Side-chain swaps in a nanobody against Listeria Lmo0513

The target was Lmo0513, a protein from Listeria, and the sequence used may represent just one domain of it.

Target sequence: MNNEQNMNQQIALFYFGYKAFTETADLIIAKHSLKRLHHRILFFTARMPGLTINELLTFLEISKQALHQPLAELKERELLTIEQGRRDKRQRCIFLTSAGKELENELGAAQRKQMSEIFTNSADTDGMHFTEVMEGYAKNRPGAAFIKDFKE

Starting nanobody: QVQLQESGGGLVQAGDSLRLSCAASGRTDSIYSMGWFRQAPGKEREFVAGINLNVDRTHYADFVKGRFTISRDNVKNTVYLQMNSLKPEDTAVYYCAAGQYSFIPLSDELYDYWGQGTQVTVSS

Predicted structure:
Amino acid sequence: MNNEQNMNQQIALFYFGYKAFTETADLIIAKHSLKRLHHRILFFTARMPGLTINELLTFLEISKQALHQPLAELKERELLTIEQGRRDKRQRCIFLTSAGKELENELGAAQRKQMSEIFTNSADTDGMHFTEVMEGYAKNRPGAAFIKDFKE
Amino acid sequence: QVQLQESGGGLVQAGDSLRLSCAASGRTDSIYSMGWFRQAPGKEREFVAGINLNVDRTHYADFVKGRFTISRDNVKNTVYLQMNSLKPEDTAVYYCAAGQYSFIPLSDELYDYWGQGTQVTVSS
């Protein structure tokens, strides 16, 4: 197998691996009549309590319009709260409720279990080579600089 | 520009309390978080506590374990660190920091403004 054929296989594995990774959490969150974007909002808010809407958009790389309804749905279900800033009343800070933290923990636990099993069954048992490779991909994404500041 | 000035450091005995203050002046409308870092001799500067200035929510490093409390004066641009049950390992220069992010960064690289530091020394 030449290098180009090997890389085409790796490109395909990137695609199939992503689909498998998201399916685990997608199946859980669908039981709550919520979708992948709702999970991503819960995930980043759990890691970075007090995110503003603009800061959340930086991590999600979506438009403000695309965020509006999913964020409102999570608030209506009391999975998060949005607190108005007293110094800048146009800025809103986002926090998970206890129920939101519980749902995010369930989703994350399932993903971490899947990742741990895959790493354990590979030569990259602690996932450190995975981390190094993915940092290479992520280094220029707007939110990547803040990963070291995750609180959980 | 924002200027930060710490005060309240000193020499105390193990088990004592100290209250650090950080006064902010200048263009403070551009900062959304403030925090405290510390640096012991020969060690890297580490996060201690921070506060979201928009909604007064707080975050603490794990080693704090409920011993320290960060707060602010609603009228003044002043942030406090109440340090209780001090231990010799708390001996360090304590720095006040301020920055543009609301999520309370843990990394000193994400804070734009720094005070000169105040020494806290805890003897056994």

The site had a patch around target M48, P49, L51 and E55, a pair of strands carrying C93 and F95 with the charged R86–D88 loop between them, and a tail running from A145 to K151. Both chains are numbered sequentially, without an antibody numbering scheme. All structures and binding outcomes here were computed, and none was measured.

1. The first variant combined S102R and S107Y in CDR3, and the result was a large predicted loss. The nanobody's S102 had made a backbone hydrogen bond to target E55, while S107 had bonded to target D149 through both backbone and side chain. No reliable pose emerged, so crowding by the larger residues is only a possible explanation.

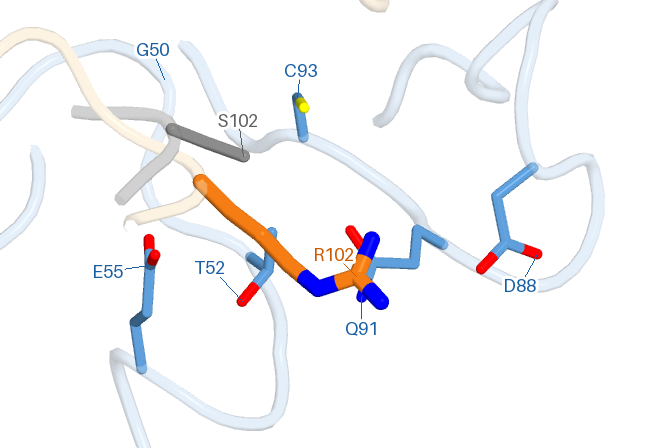
S102R overlaid on the earlier pose near target G50, T52 and E55, with the old side chain gray, the new one orange and target residues blue. In every panel, a dashed line is a polar contact in that particular model; the description keeps to bonds found in a majority of the models.

2. With Y32R in CDR1 and N54M in CDR2, predicted affinity fell sharply. Y32 had rested against target Q91, and N54 had touched target G85 and hydrogen-bonded to Q91 and the R86 backbone. The variant could not be placed with confidence. Methionine lacks asparagine's amide and arginine adds charge near a basic loop, so either might have hurt.

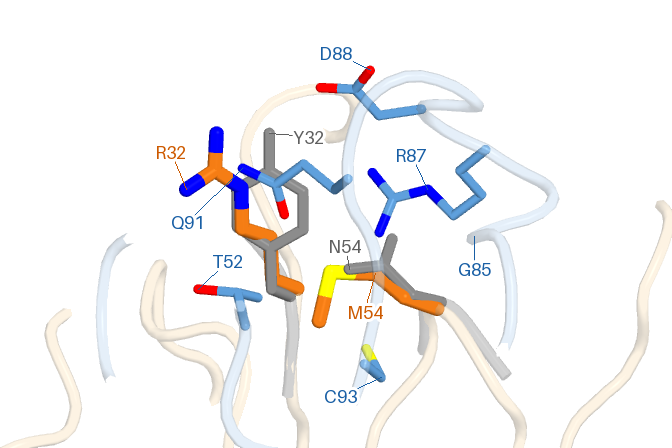
Y32R and N54M overlaid on the earlier pose near target G85, R87 and Q91.

3. Y101Q with L106S badly underperformed the starting design in silico. Y101 had leaned on target F146, and L106 had lain along target D149 and K151, with a backbone bond to D149. Both swaps removed hydrophobic surface facing the tail, a plausible cost, though the resulting pose was too uncertain to confirm it.

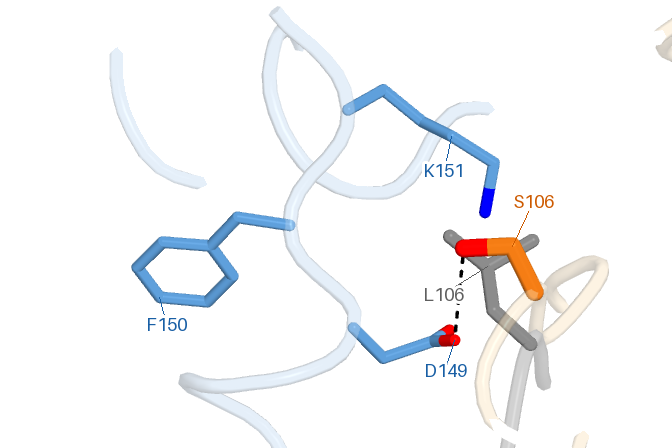
L106S beside target D149, F150 and K151.

4. The pairing of S102K and L110N was predicted to be very harmful. S102 had held target E55 by its backbone, and L110 had sat against target F146. The model found no convincing arrangement. This was the second large loss involving a long, positive residue at 102, but each came with another swap.

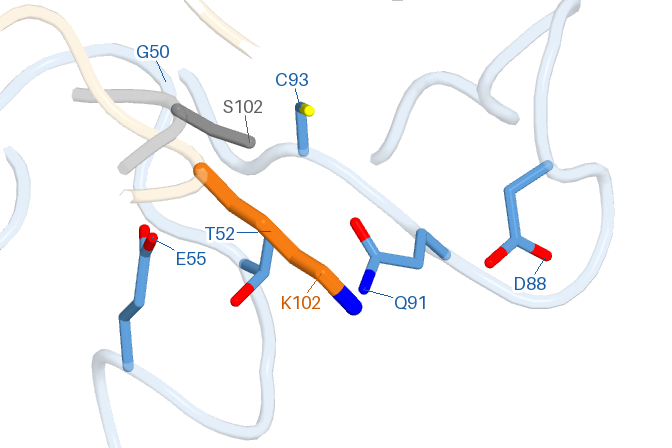
S102K overlaid on the earlier pose near target G50, T52 and E55.

5. I31D and N52T together brought a steep predicted loss. I31 had bonded to target R87 through its backbone, and N52 had only grazed target G50 and C93. With no dependable pose for the variant, these modest contacts did not explain the drop.

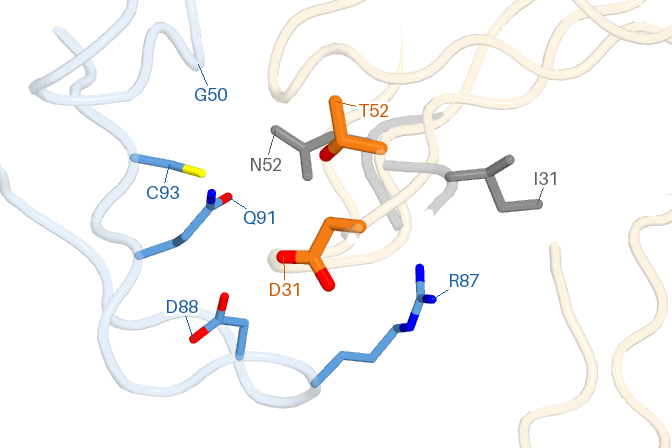
I31D and N52T overlaid on the earlier pose near target G50, R87 and C93.

6. R57Y, alone in CDR2, outperformed the starting design in silico and became the best design so far. Arginine had formed a salt bridge with target E83 and touched F95, whereas tyrosine settled against both P49 and F95. Elsewhere, the nanobody's L53 gained contact with target R87, while its D56 and E109 lost salt bridges to target R86 and K148. An aromatic ring between proline and phenylalanine was apparently worth more than those charge pairs.

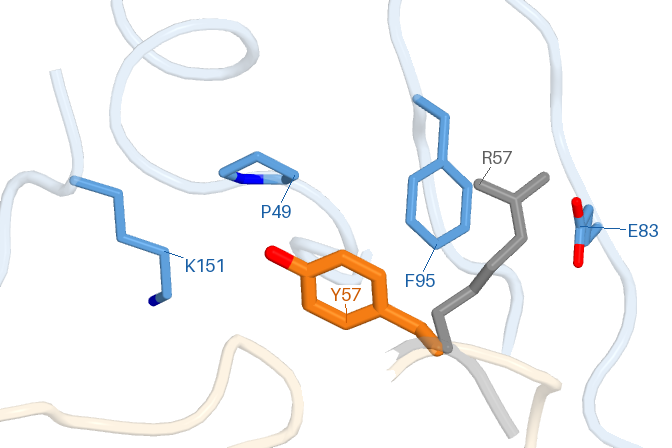
R57Y among target P49, E83 and F95.

7. Adding F103N and L106W made predicted affinity fall a long way. F103 had nestled among target M48, L51, E55 and F146, and asparagine retained only M48 and L51 of these, along with a backbone bond to K151. Tryptophan at 106 kept leucine's contacts. That points toward the missing ring at 103, although the swaps were not separated.

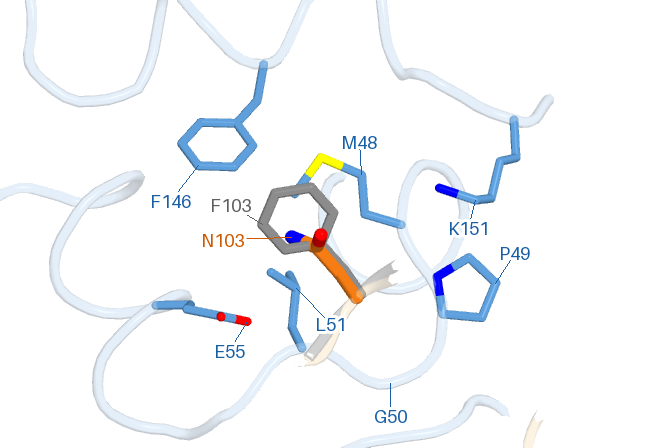
F103N among target M48, L51, E55 and F146.

8. Y57Q plus I104E gave a predicted loss. Glutamine still reached target P49 and F95, and E104 added a salt bridge with target K151 to the existing backbone bond. The nanobody's D56 also regained target R86, but F103 lost touch with target L51. The extra charge pairs seemingly could not make up for poorer hydrophobic packing.

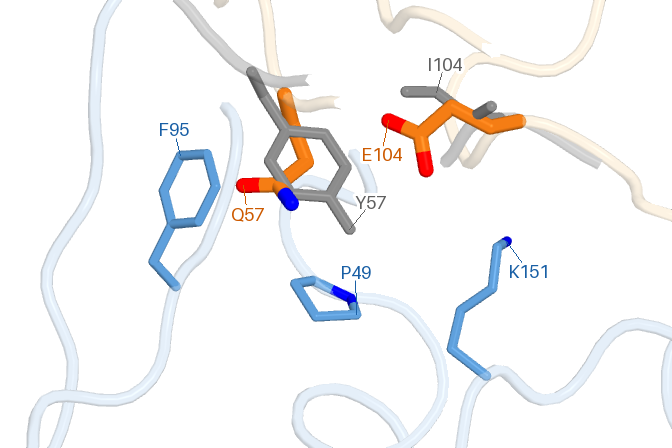
Y57Q and I104E beside target P49, F95 and K151.

9. L110N and D112A were jointly predicted to be helpful, and both were carried forward. Leucine had simply touched target F146. Asparagine kept that contact and added hydrogen bonds to target D149 and the A145 backbone. Position 112 had no lasting target contact either way. The new bonds are the visible explanation, though removing the aspartate could have helped indirectly. In hindsight, S102K looks the likelier problem in variant 4.

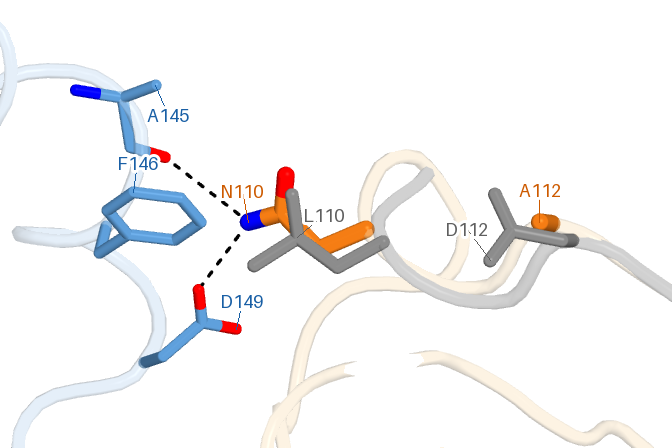
L110N and D112A, shown with target A145, F146 and D149.

10. L53Q was predicted to be harmless but no improvement, so leucine stayed. It had lain against target R87, which glutamine only brushed. That contact probably contributed little.

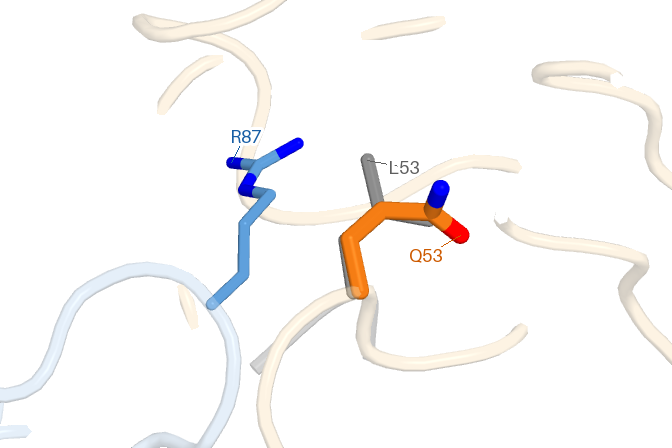
L53Q next to target R87.

11. The variant carrying F103Y and N110M underperformed the best design so far in silico. Tyrosine gained hydrogen bonds to target D149 and K151 but gave up phenylalanine's contacts with target E55 and F59. Methionine touched target A145 and F146 without either of asparagine's hydrogen bonds. Both changes offered plausible reasons for the decline.

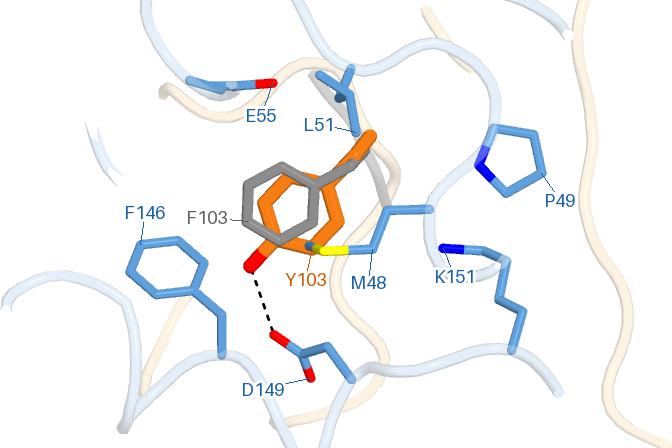
F103Y among target M48, L51, E55, F146 and D149.

12. With N52S and I104V, predicted affinity rose, making this the best design so far. Serine dropped asparagine's faint contact with target G50, and valine kept isoleucine's backbone bond to target K151. The larger changes came elsewhere: the nanobody's Y32 left target D88 and Q91 for R87, while N54 traded a bond to the D88 backbone for one to the R86 backbone and also leaned on R87. The smaller residues may have let the loops reseat, but neither swap can be credited alone.

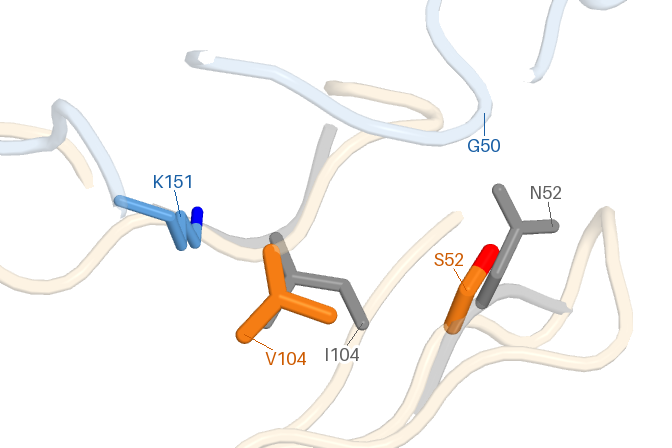
N52S and I104V near target G50 and K151.

13. L106V left predicted affinity essentially unchanged and was not kept. Like leucine, valine lay along target D149 and K151 and made the backbone bond to D149. A shorter hydrophobic side chain appeared sufficient there.

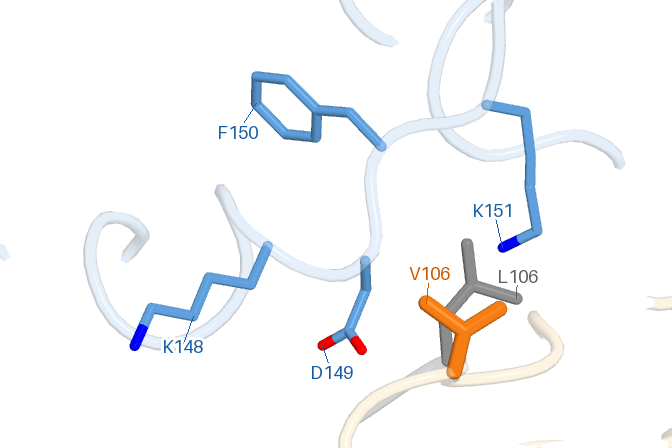
L106V beside target D149, F150 and K151.

14. F103Y, this time by itself, was predicted to be harmful. Tyrosine kept target M48, L51 and E55 but lost F146, instead touching and hydrogen-bonding to D149. Meanwhile, the nanobody's S107 lost its side-chain bond to D149. The added hydroxyl may have competed for that aspartate and drawn the ring away from its hydrophobic seat.

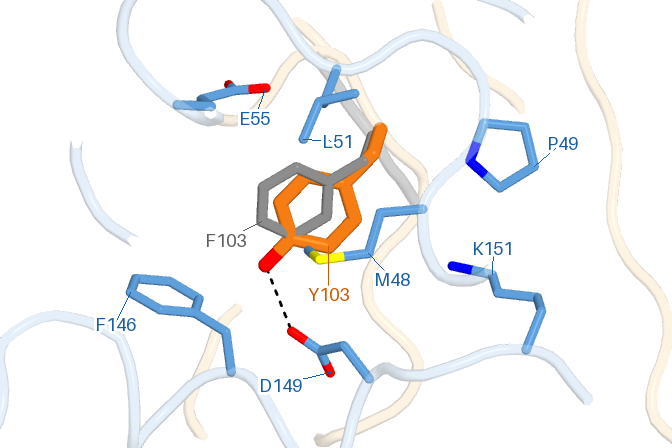
F103Y with target M48, L51, F146 and D149.

15. A large predicted loss followed Y32Q and V55F. Glutamine bonded to target Q91, abandoning tyrosine's contact with R87. Phenylalanine kept valine's contacts with target C93 and F95 and also reached G50. The nanobody's N54 lost its R87 contact and one bond to the R86 backbone, although D56 recovered its salt bridge to R86. Either swap could have disturbed the fit around this target loop.

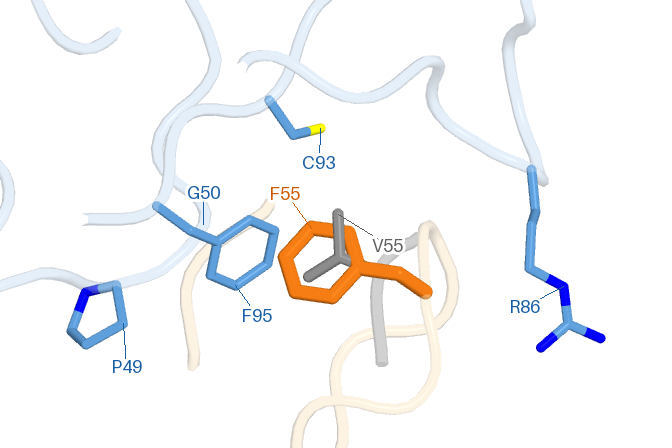
V55F among target G50, C93 and F95.

16. N54Y combined with L106G fell far short of the best design so far in silico. N54 had hydrogen-bonded to target Q91 and the backbones of R86 and R87, while L106 had covered target D149 and K151. No trustworthy pose remained. A bulky ring might not fit the asparagine's niche, and glycine leaves no side chain to lie on the tail.

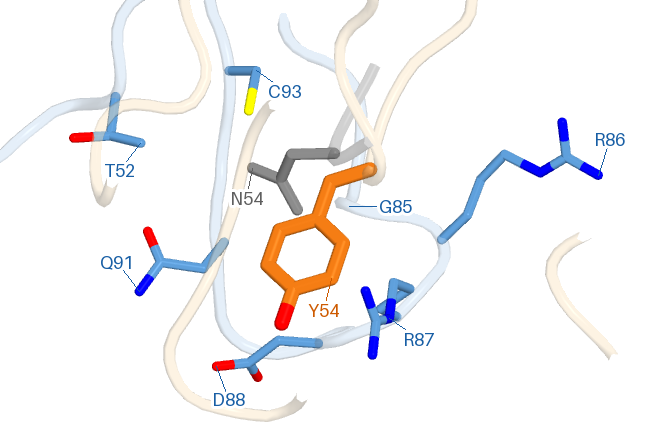
N54Y near target G85, R86, R87 and Q91.

17. The single swap Y57K sent predicted affinity down steeply. Tyrosine had sat firmly against target P49 and F95, and lysine scarcely reached either. New bonds from the nanobody's Y32 and N54 to target D88 did not compensate. Alongside the arginine and glutamine results, this suggests that the patch prefers a broad ring to a flexible polar chain.

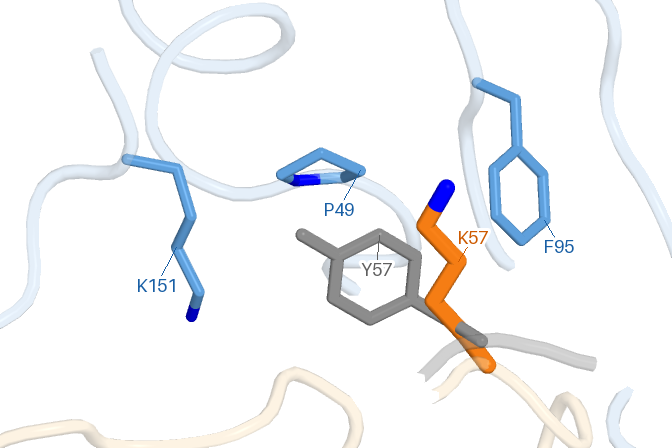
Y57K near target P49, F95 and K151.

18. L106I was predicted to be neutral, and leucine was retained. Isoleucine reproduced the backbone bond to target D149 and the packing along D149 and K151. As with valine, the exact branching seemed to matter little.

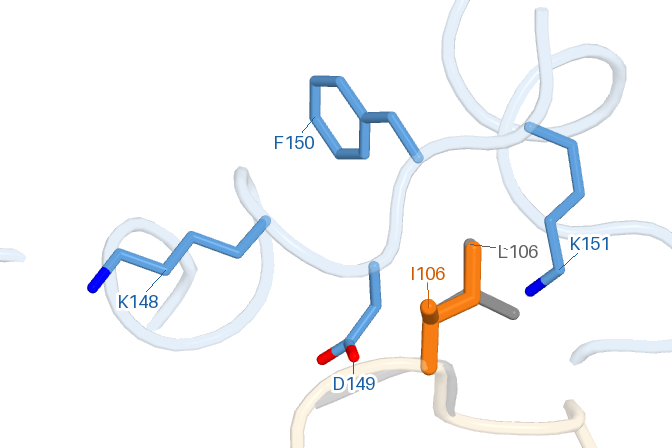
L106I beside target D149, F150 and K151.

The overall best was variant 12, carrying N52S, R57Y, I104V, L110N and D112A. It far outperformed the starting nanobody in silico, and its interface was modelled with confidence.

Final nanobody: QVQLQESGGGLVQAGDSLRLSCAASGRTDSIYSMGWFRQAPGKEREFVAGISLNVDYTHYADFVKGRFTISRDNVKNTVYLQMNSLKPEDTAVYYCAAGQYSFVPLSDENYAYWGQGTQVTVSS

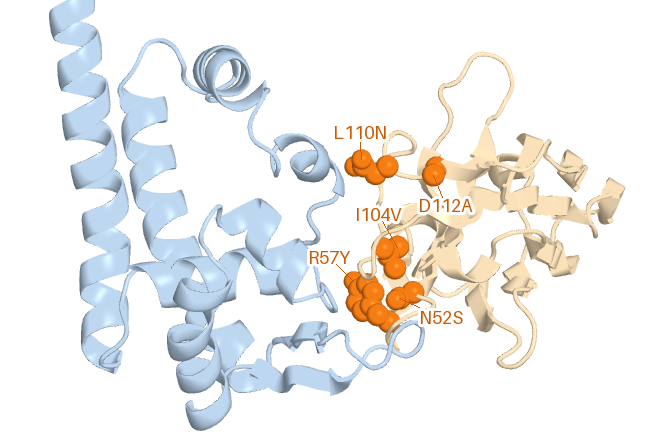
The final complex, with the target pale blue, the nanobody pale orange and the side chains that differ from the start as orange spheres.

For this target, the predictions favor two aromatic anchors on the nanobody: tyrosine at 57 against target P49 and F95, and phenylalanine at 103 among target M48, L51, E55 and F146. Along the target's tail, they favor a medium aliphatic residue at 106 (leucine, isoleucine or valine) and, less certainly, S107 and N110 as hydrogen-bond partners for D149. Around the target's R86–D88 loop, they support keeping the nanobody's Y32, N54 and V55, though these were only changed in pairs, while position 53 appears more forgiving. Smaller residues at 52 and 104 were favored as a pair.

The clearest things to avoid, by these predictions, are lysine or arginine at 57 and a hydroxyl on the ring at 103. Paired swaps also caution against long basic residues at 102 and against serine or glycine at 106. Extra salt bridges were no guarantee of a predicted gain, and the best design was modelled without any.